The binder in this study covered a mostly hydrophobic surface of arthropod SSU72, the RNA polymerase II subunit A C-terminal domain phosphatase: the edge of a beta sheet and the helices flanking it. The starting design, an 85-residue minibinder, paired its first strand with that edge and laid two helices alongside. Every structure and outcome here is a computational prediction, and none comes from an assay.

Target sequence: MMCDLKVAVVCSSNQNRSMEAHAFLGKKGFKVRSFGSGNQVKLPGPAPDKPNVYDFSISYEQMYQDLLSKDKALYTQNGLLHMLDRNRRIKSHPERFQSCYESFDVIFTVEERVYDQVVEELATRFQ

Starting binder: QRKKFSMIINKNNTYFYANFYDEDDDFSAEEIAIILLKNLIKQAIKNGGKKEGKKLVKKLKQFLKKLIEDDEDEEELEELLKLLQ

Swaps always refer to the binder. Each variant was built on, and compared with, the best design up to that point, called the current lead.

## Variant 1: M7Q/N13G

With M7Q/N13G, the binder was predicted to bind worse. M7 had rested on the target's V106 and F108, and N13 on its F126. Glutamine may have been too polar for the first site, and glycine left no side chain for the second. No reliable pose emerged, so new contacts were unknown.

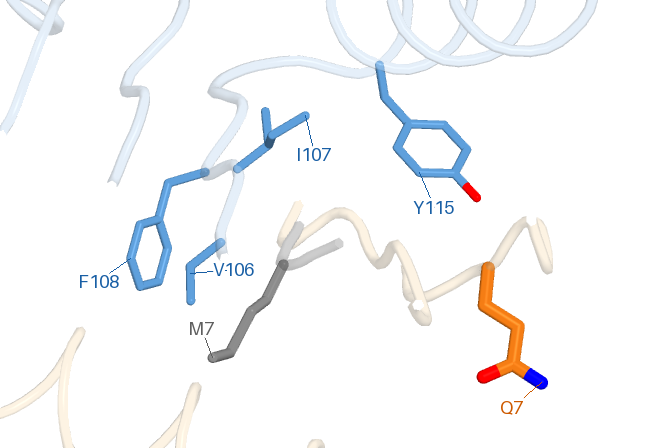
M7Q, laid onto the earlier pose, near target V106 and F108, with the old side chain gray, the new one orange and target residues blue. In every panel, a dashed line is a polar contact in that particular model; a bond that most other predictions lack is treated as absent in the text.

## Variant 2: K4R/S6Y

Given K4R/S6Y, the binder was expected to bind far worse. The backbones of K4 and S6 had hydrogen-bonded to target E111 and T109, and both residues touched target Y115. Bulkier side chains may have crowded this strand pairing, though the pose was too uncertain to tell.

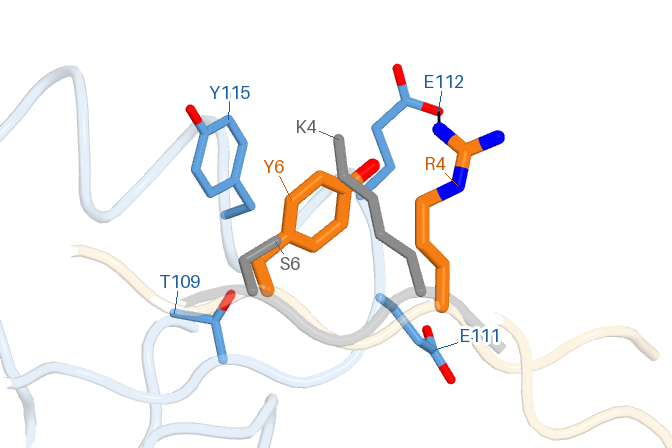
K4R/S6Y with target T109, E111, E112 and Y115.

## Variant 3: A29G/E69T

In predicted binding, A29G/E69T was a step backward. A29 had made no steady target contact, while E69 formed a salt bridge with target K28. Threonine removed that charge and glycine may have loosened the first helix, but no dependable pose supported either explanation.

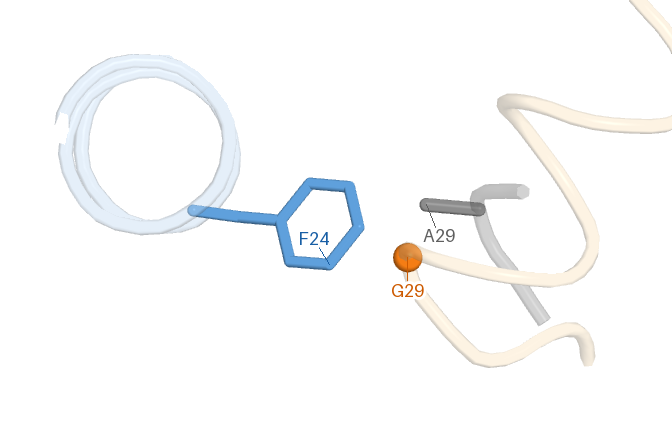
A29G, laid onto the earlier pose, near target F24.

## Variant 4: Y15W

With Y15W in place, the modelled binder underperformed the current lead. Y15, on the second strand, had leaned against target L122 and F126. Tryptophan could not be placed with confidence; perhaps its larger ring did not fit.

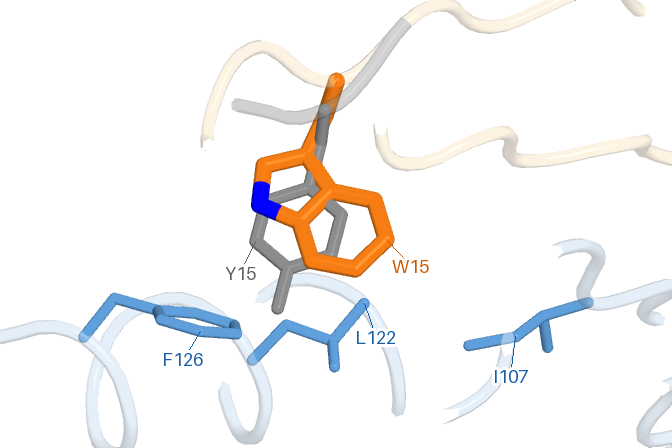
Y15W with target I107, L122 and F126.

## Variant 5: I8S/L36I/E69Q

I8S/L36I/E69Q brought a large loss in predicted affinity and no settled pose. I8 had paired with the backbone of target I107 and touched Y115, and L36 had contacted target F108. Serine's small, polar side chain plausibly hurt, but the reshaped position 36 and the lost charge opposite target K28 were also suspects.

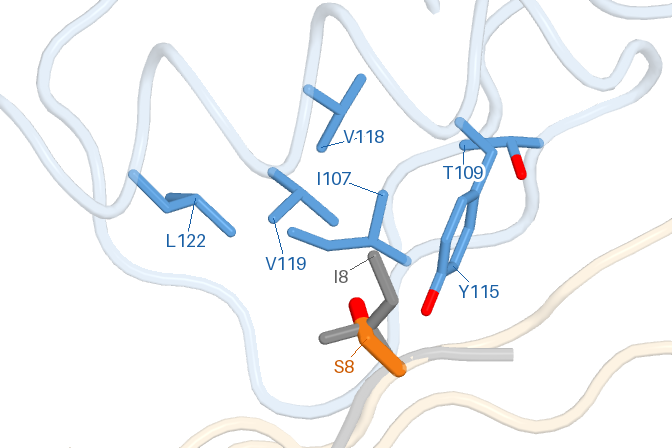
I8S with target I107, Y115, V119 and L122.

## Variant 6: I8R/K59Q

Once I8R/K59Q was made, predicted binding became much worse. Arginine put a charge in hydrophobic surroundings, while glutamine gave up the charge K59 had used to bridge to target D105. Either could explain why no convincing pose formed.

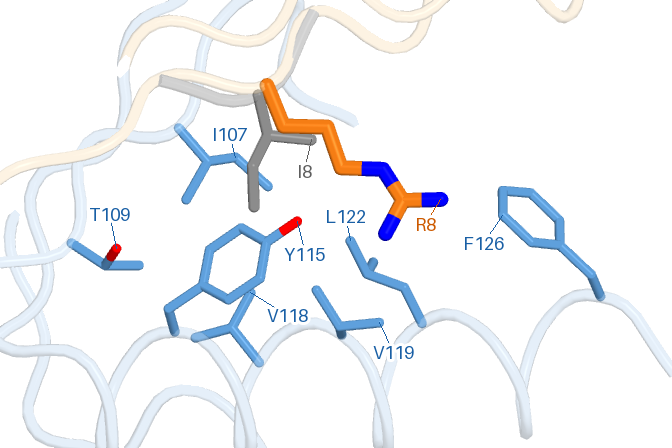
I8R with target I107, Y115, L122 and F126.

## Variant 7: S6V/N19I/E69D

A binder given S6V/N19I/E69D was expected to bind far less well. S6 lost its hydroxyl beside target T109 and Y115, N19 had only grazed that tyrosine, and aspartate shortened the reach toward target K28. Without a trustworthy pose, the cause stayed open.

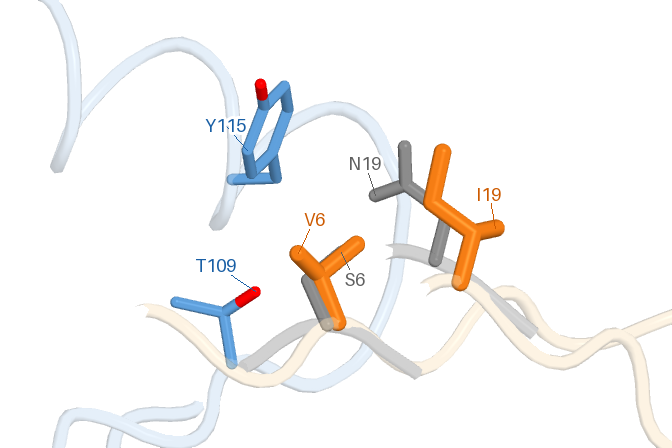
S6V/N19I with target T109 and Y115.

## Variant 8: M7I/K66L/L67A

For computed binding, M7I/K66L/L67A was a setback, and the pose was uncertain. K66 had lain against target C3, G29 and F30, and L67 against target F24 and F30. Alanine removed bulk there, while branched isoleucine may have fitted target V106 and F108 less well than flexible methionine.

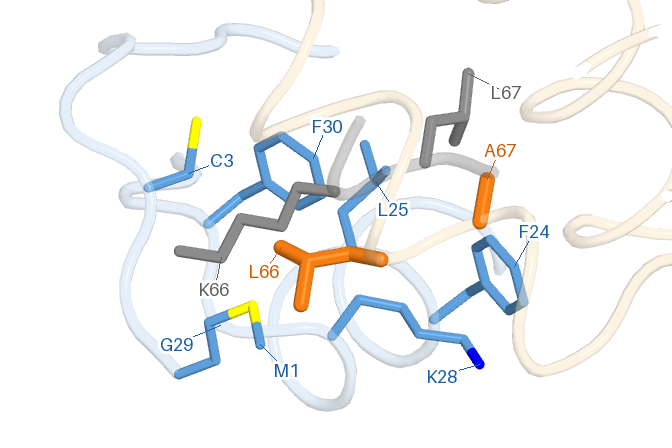
K66L/L67A with target C3, F24, K28 and F30.

## Variant 9: N13Q/N19E/F63M

Carrying N13Q/N19E/F63M, the binder fell behind the current lead in predicted binding. F63 had nestled among target L5, V7, F30 and F108, and methionine may have filled that space poorly. The swaps near target F126 and Y115 could also have contributed, and no firm pose resolved the question.

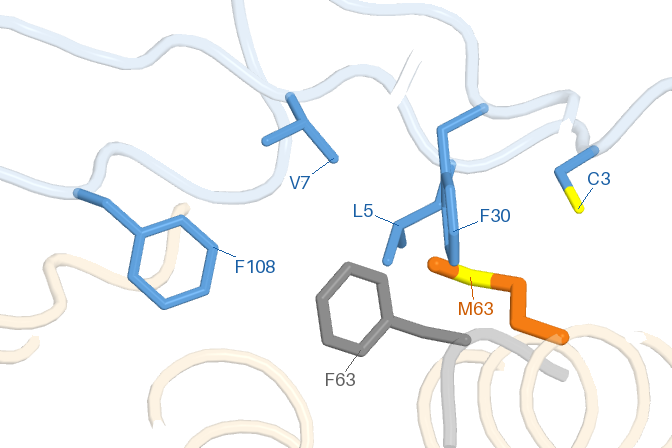
F63M with target L5, V7, F30 and F108.

## Variant 10: F27Y

F27Y left predicted affinity about the same, and was not kept. Neither ring made steady contact with the target from this loop, which probably explains why the added hydroxyl mattered little. Contacts along the binder's second helix shuffled without net benefit.

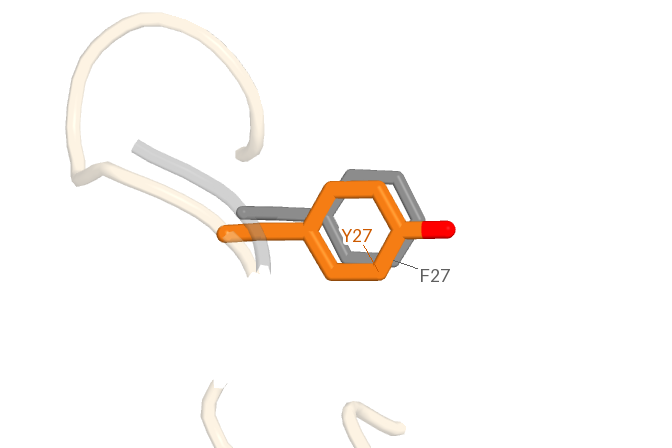
F27Y, with no target residue close enough to draw.

## Variant 11: F5E/E69M

When F5E/E69M was made, the binder was predicted to bind worse, with no well-defined pose. A charge replaced the ring that had covered target V110, and methionine could not form a salt bridge with target K28. Both were plausible costs.

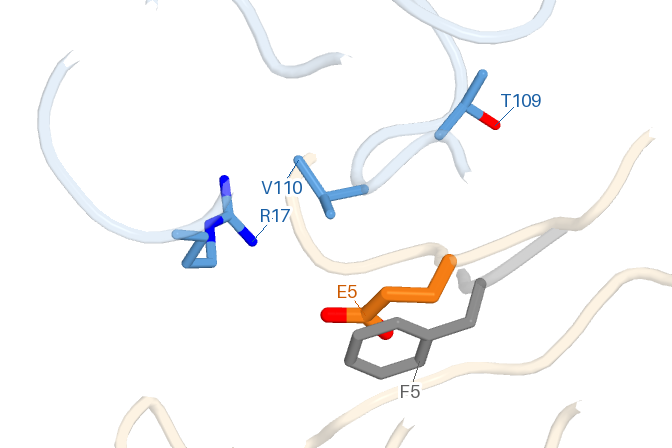
F5E with target R17, T109 and V110.

## Variant 12: N13Y

Given N13Y, the binder was expected to bind less well. An aromatic ring might seem a natural partner for target F126, which N13 had touched, yet no reliable pose resulted. Asparagine may have suited the turn between the binder's strands.

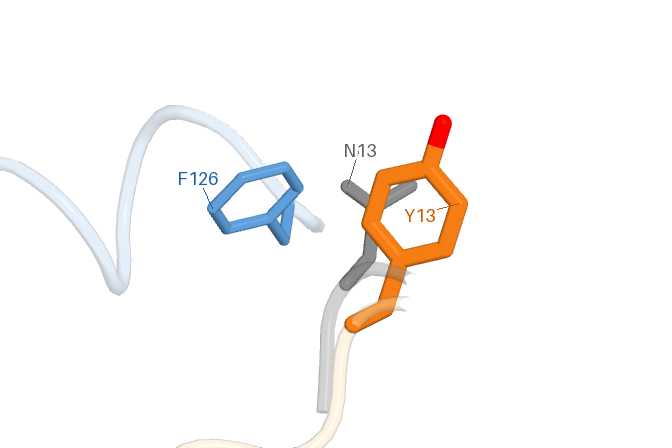
N13Y with target F126.

## Variant 13: A29F

In predicted binding, A29F was a large improvement. Alanine had made no lasting contact, whereas phenylalanine reached from the first helix to target A21, F24, L25 and F108. The ring apparently filled a vacant hydrophobic pocket between helix and sheet. This variant became the current lead.

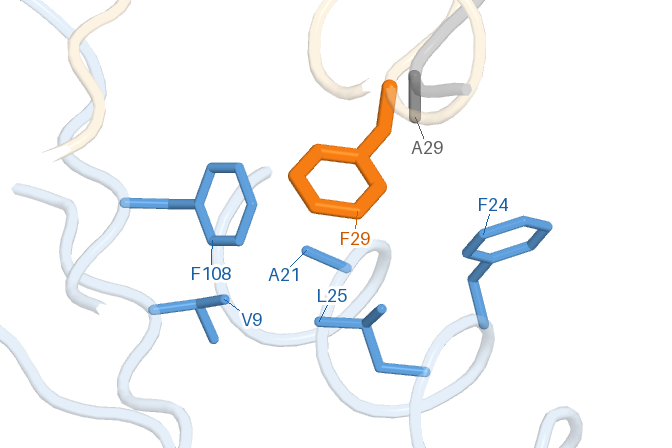
A29F with target A21, F24, L25 and F108.

## Variant 14: S6T/I8L/E30P

With S6T/I8L/E30P in place, the modelled binder outperformed the current lead, and all three swaps were carried forward. T6 and L8 preserved the backbone hydrogen bonds and the contact with target Y115, and L8 added packing against target I107. P30 touched target F24, as glutamate had, while binder D22 and F27 picked up target R17. Snugger strand packing or a stiffer start to the helix may have helped, but no swap was tested alone.

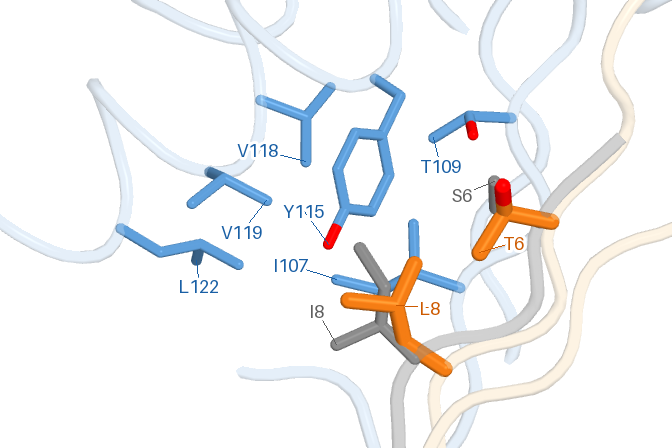
S6T/I8L with target I107, T109 and Y115.

## Variant 15: K66L/L67A

K66L/L67A produced a gain in predicted affinity and joined the current lead. Position 66 gave up a salt bridge to target D4 and a hydrogen bond to G29, and as leucine lay against target F24, K28 and F30. A67 withdrew from the interface, so L66 seemed to take over the hydrophobic role of L67. Binder D70 replaced D71 as the salt-bridge partner of target K28.

The same pair had fared worse in variant 8, alongside M7I and before the intervening swaps. Either difference could explain the reversal.

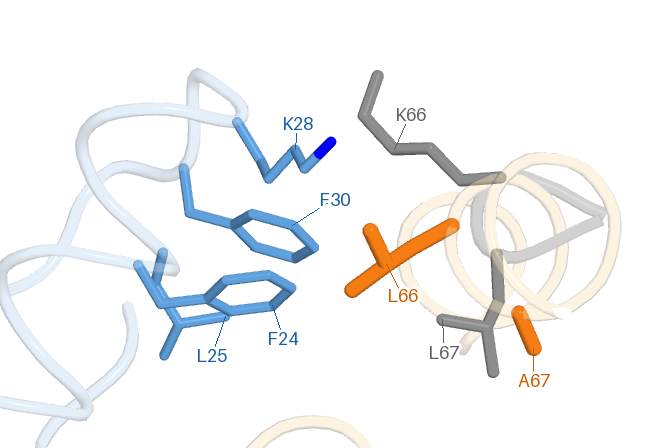
K66L/L67A, with the old binder laid onto the new pose, beside target F24, L25, K28 and F30.

## Variant 16: N13I/Q62N

With N13I/Q62N, the binder was predicted to bind far worse. I13 lost touch with target F126. Q62 had hydrogen-bonded to the backbone of target L5 and touched F30, but the shorter N62 engaged target M2 and C3 instead. Binder F63 also lost target L5, V7 and V106, suggesting that the second helix sat less snugly.

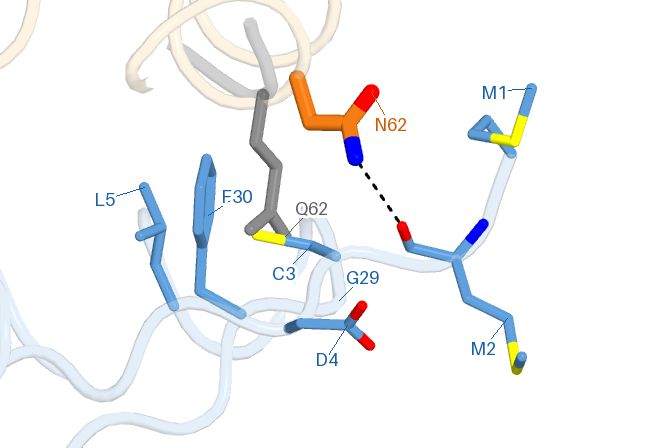
Q62N with target M2, C3, L5 and F30.

## Variant 17: L60A

Given L60A, the binder was expected to bind much less well. L60 had only brushed target L5 and V106, so losing those contacts hardly explained the drop. Binder I9 also came off target V106, hinting that the leucine had supported the interface from within the binder.

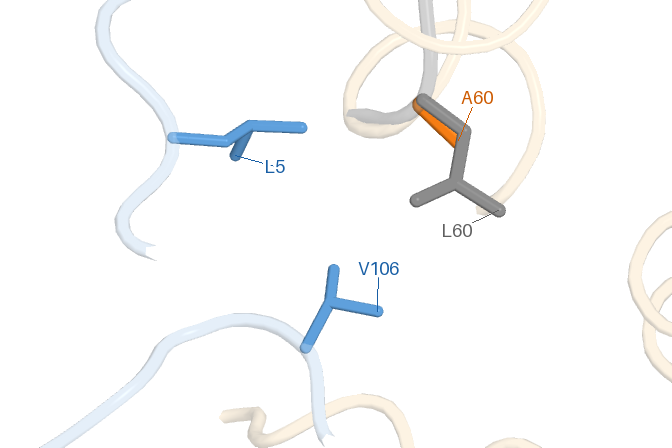
L60A with target L5 and V106.

## Variant 18: K3R

In computed binding, K3R was neither a clear gain nor a loss, and K3 stayed. Arginine kept the salt bridge with target E111. It also came near the like charge of target R17, with little apparent effect.

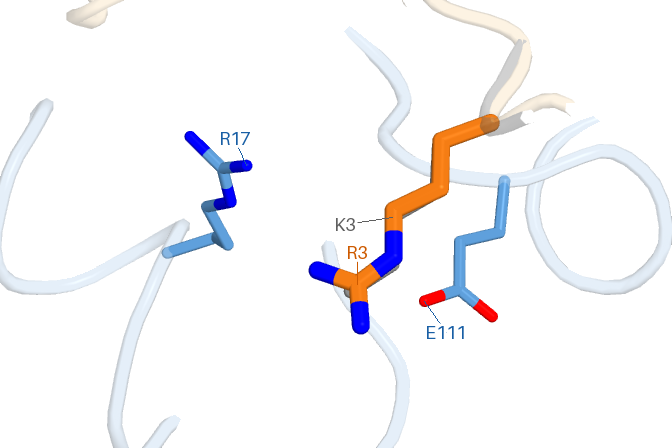
K3R with target R17 and E111.

## Variant 19: K4M/Q62M/K65L

With K4M/Q62M/K65L in place, the modelled binder underperformed the current lead. M4 kept its backbone hydrogen bond to target E111 but brought no positive charge to that acidic patch. M62 lost the hydrogen bond to target L5 and the contact with F30, touching C3 instead. Position 65 stayed clear of the target, and binder L66 slipped off target F24. Trading away polar side chains may have been costly, though the swaps were not separated.

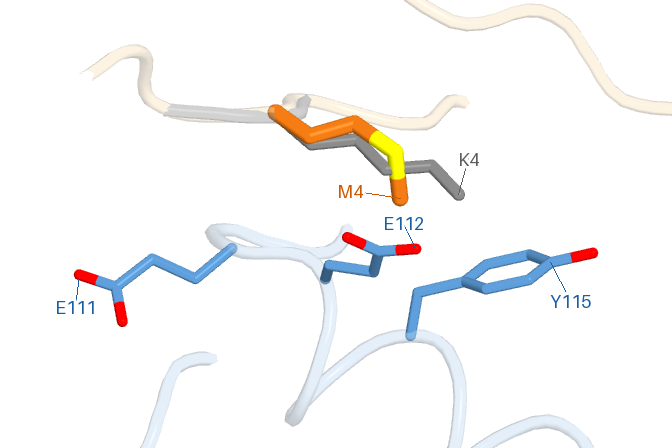
K4M with target E111, E112 and Y115.

## What the target wants

The best design was variant 15, carrying S6T/I8L/A29F/E30P/K66L/L67A. It had a confidently modelled interface and was predicted to bind far better than the starting design.

Final binder: QRKKFTMLINKNNTYFYANFYDEDDDFSFPEIAIILLKNLIKQAIKNGGKKEGKKLVKKLKQFLKLAIEDDEDEEELEELLKLLQ

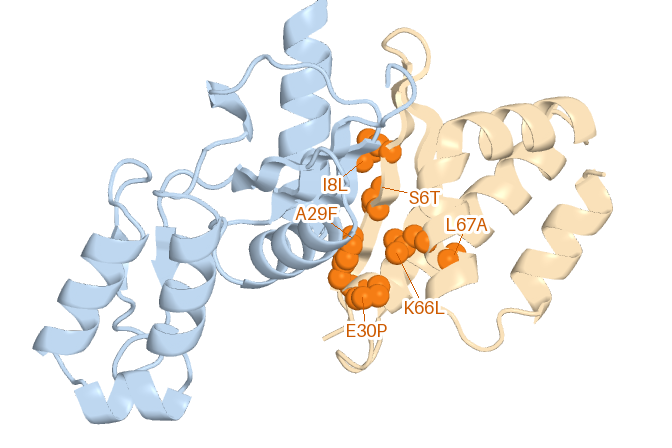
The final complex, with the target pale blue, the binder pale orange and side chains that differ from the start as orange spheres.

The predictions favored a binder strand paired with the target's sheet edge through positions 4, 6, 8 and 10. Along it, they favored hydrophobic side chains at 5, 7, 8 and 9, and a small hydroxyl-bearing one at 6. Variants with charged or polar residues at 5, 7 or 8 lost ground, always in company with other swaps.

The clearest single gain came from phenylalanine at binder position 29, against target A21, F24, L25 and F108. Binder A33, L36, F63 and L66 completed the hydrophobic cover over target F108, F30 and F24.

At the rim, the best model kept a positive charge at position 3 for target E111, acidic D25 and D70 for target R17 and K28, and Q62 reaching the backbone of target L5. The predictions argued against enlarging binder Y15, replacing N13, or trimming L60, which mattered despite scarcely meeting the target.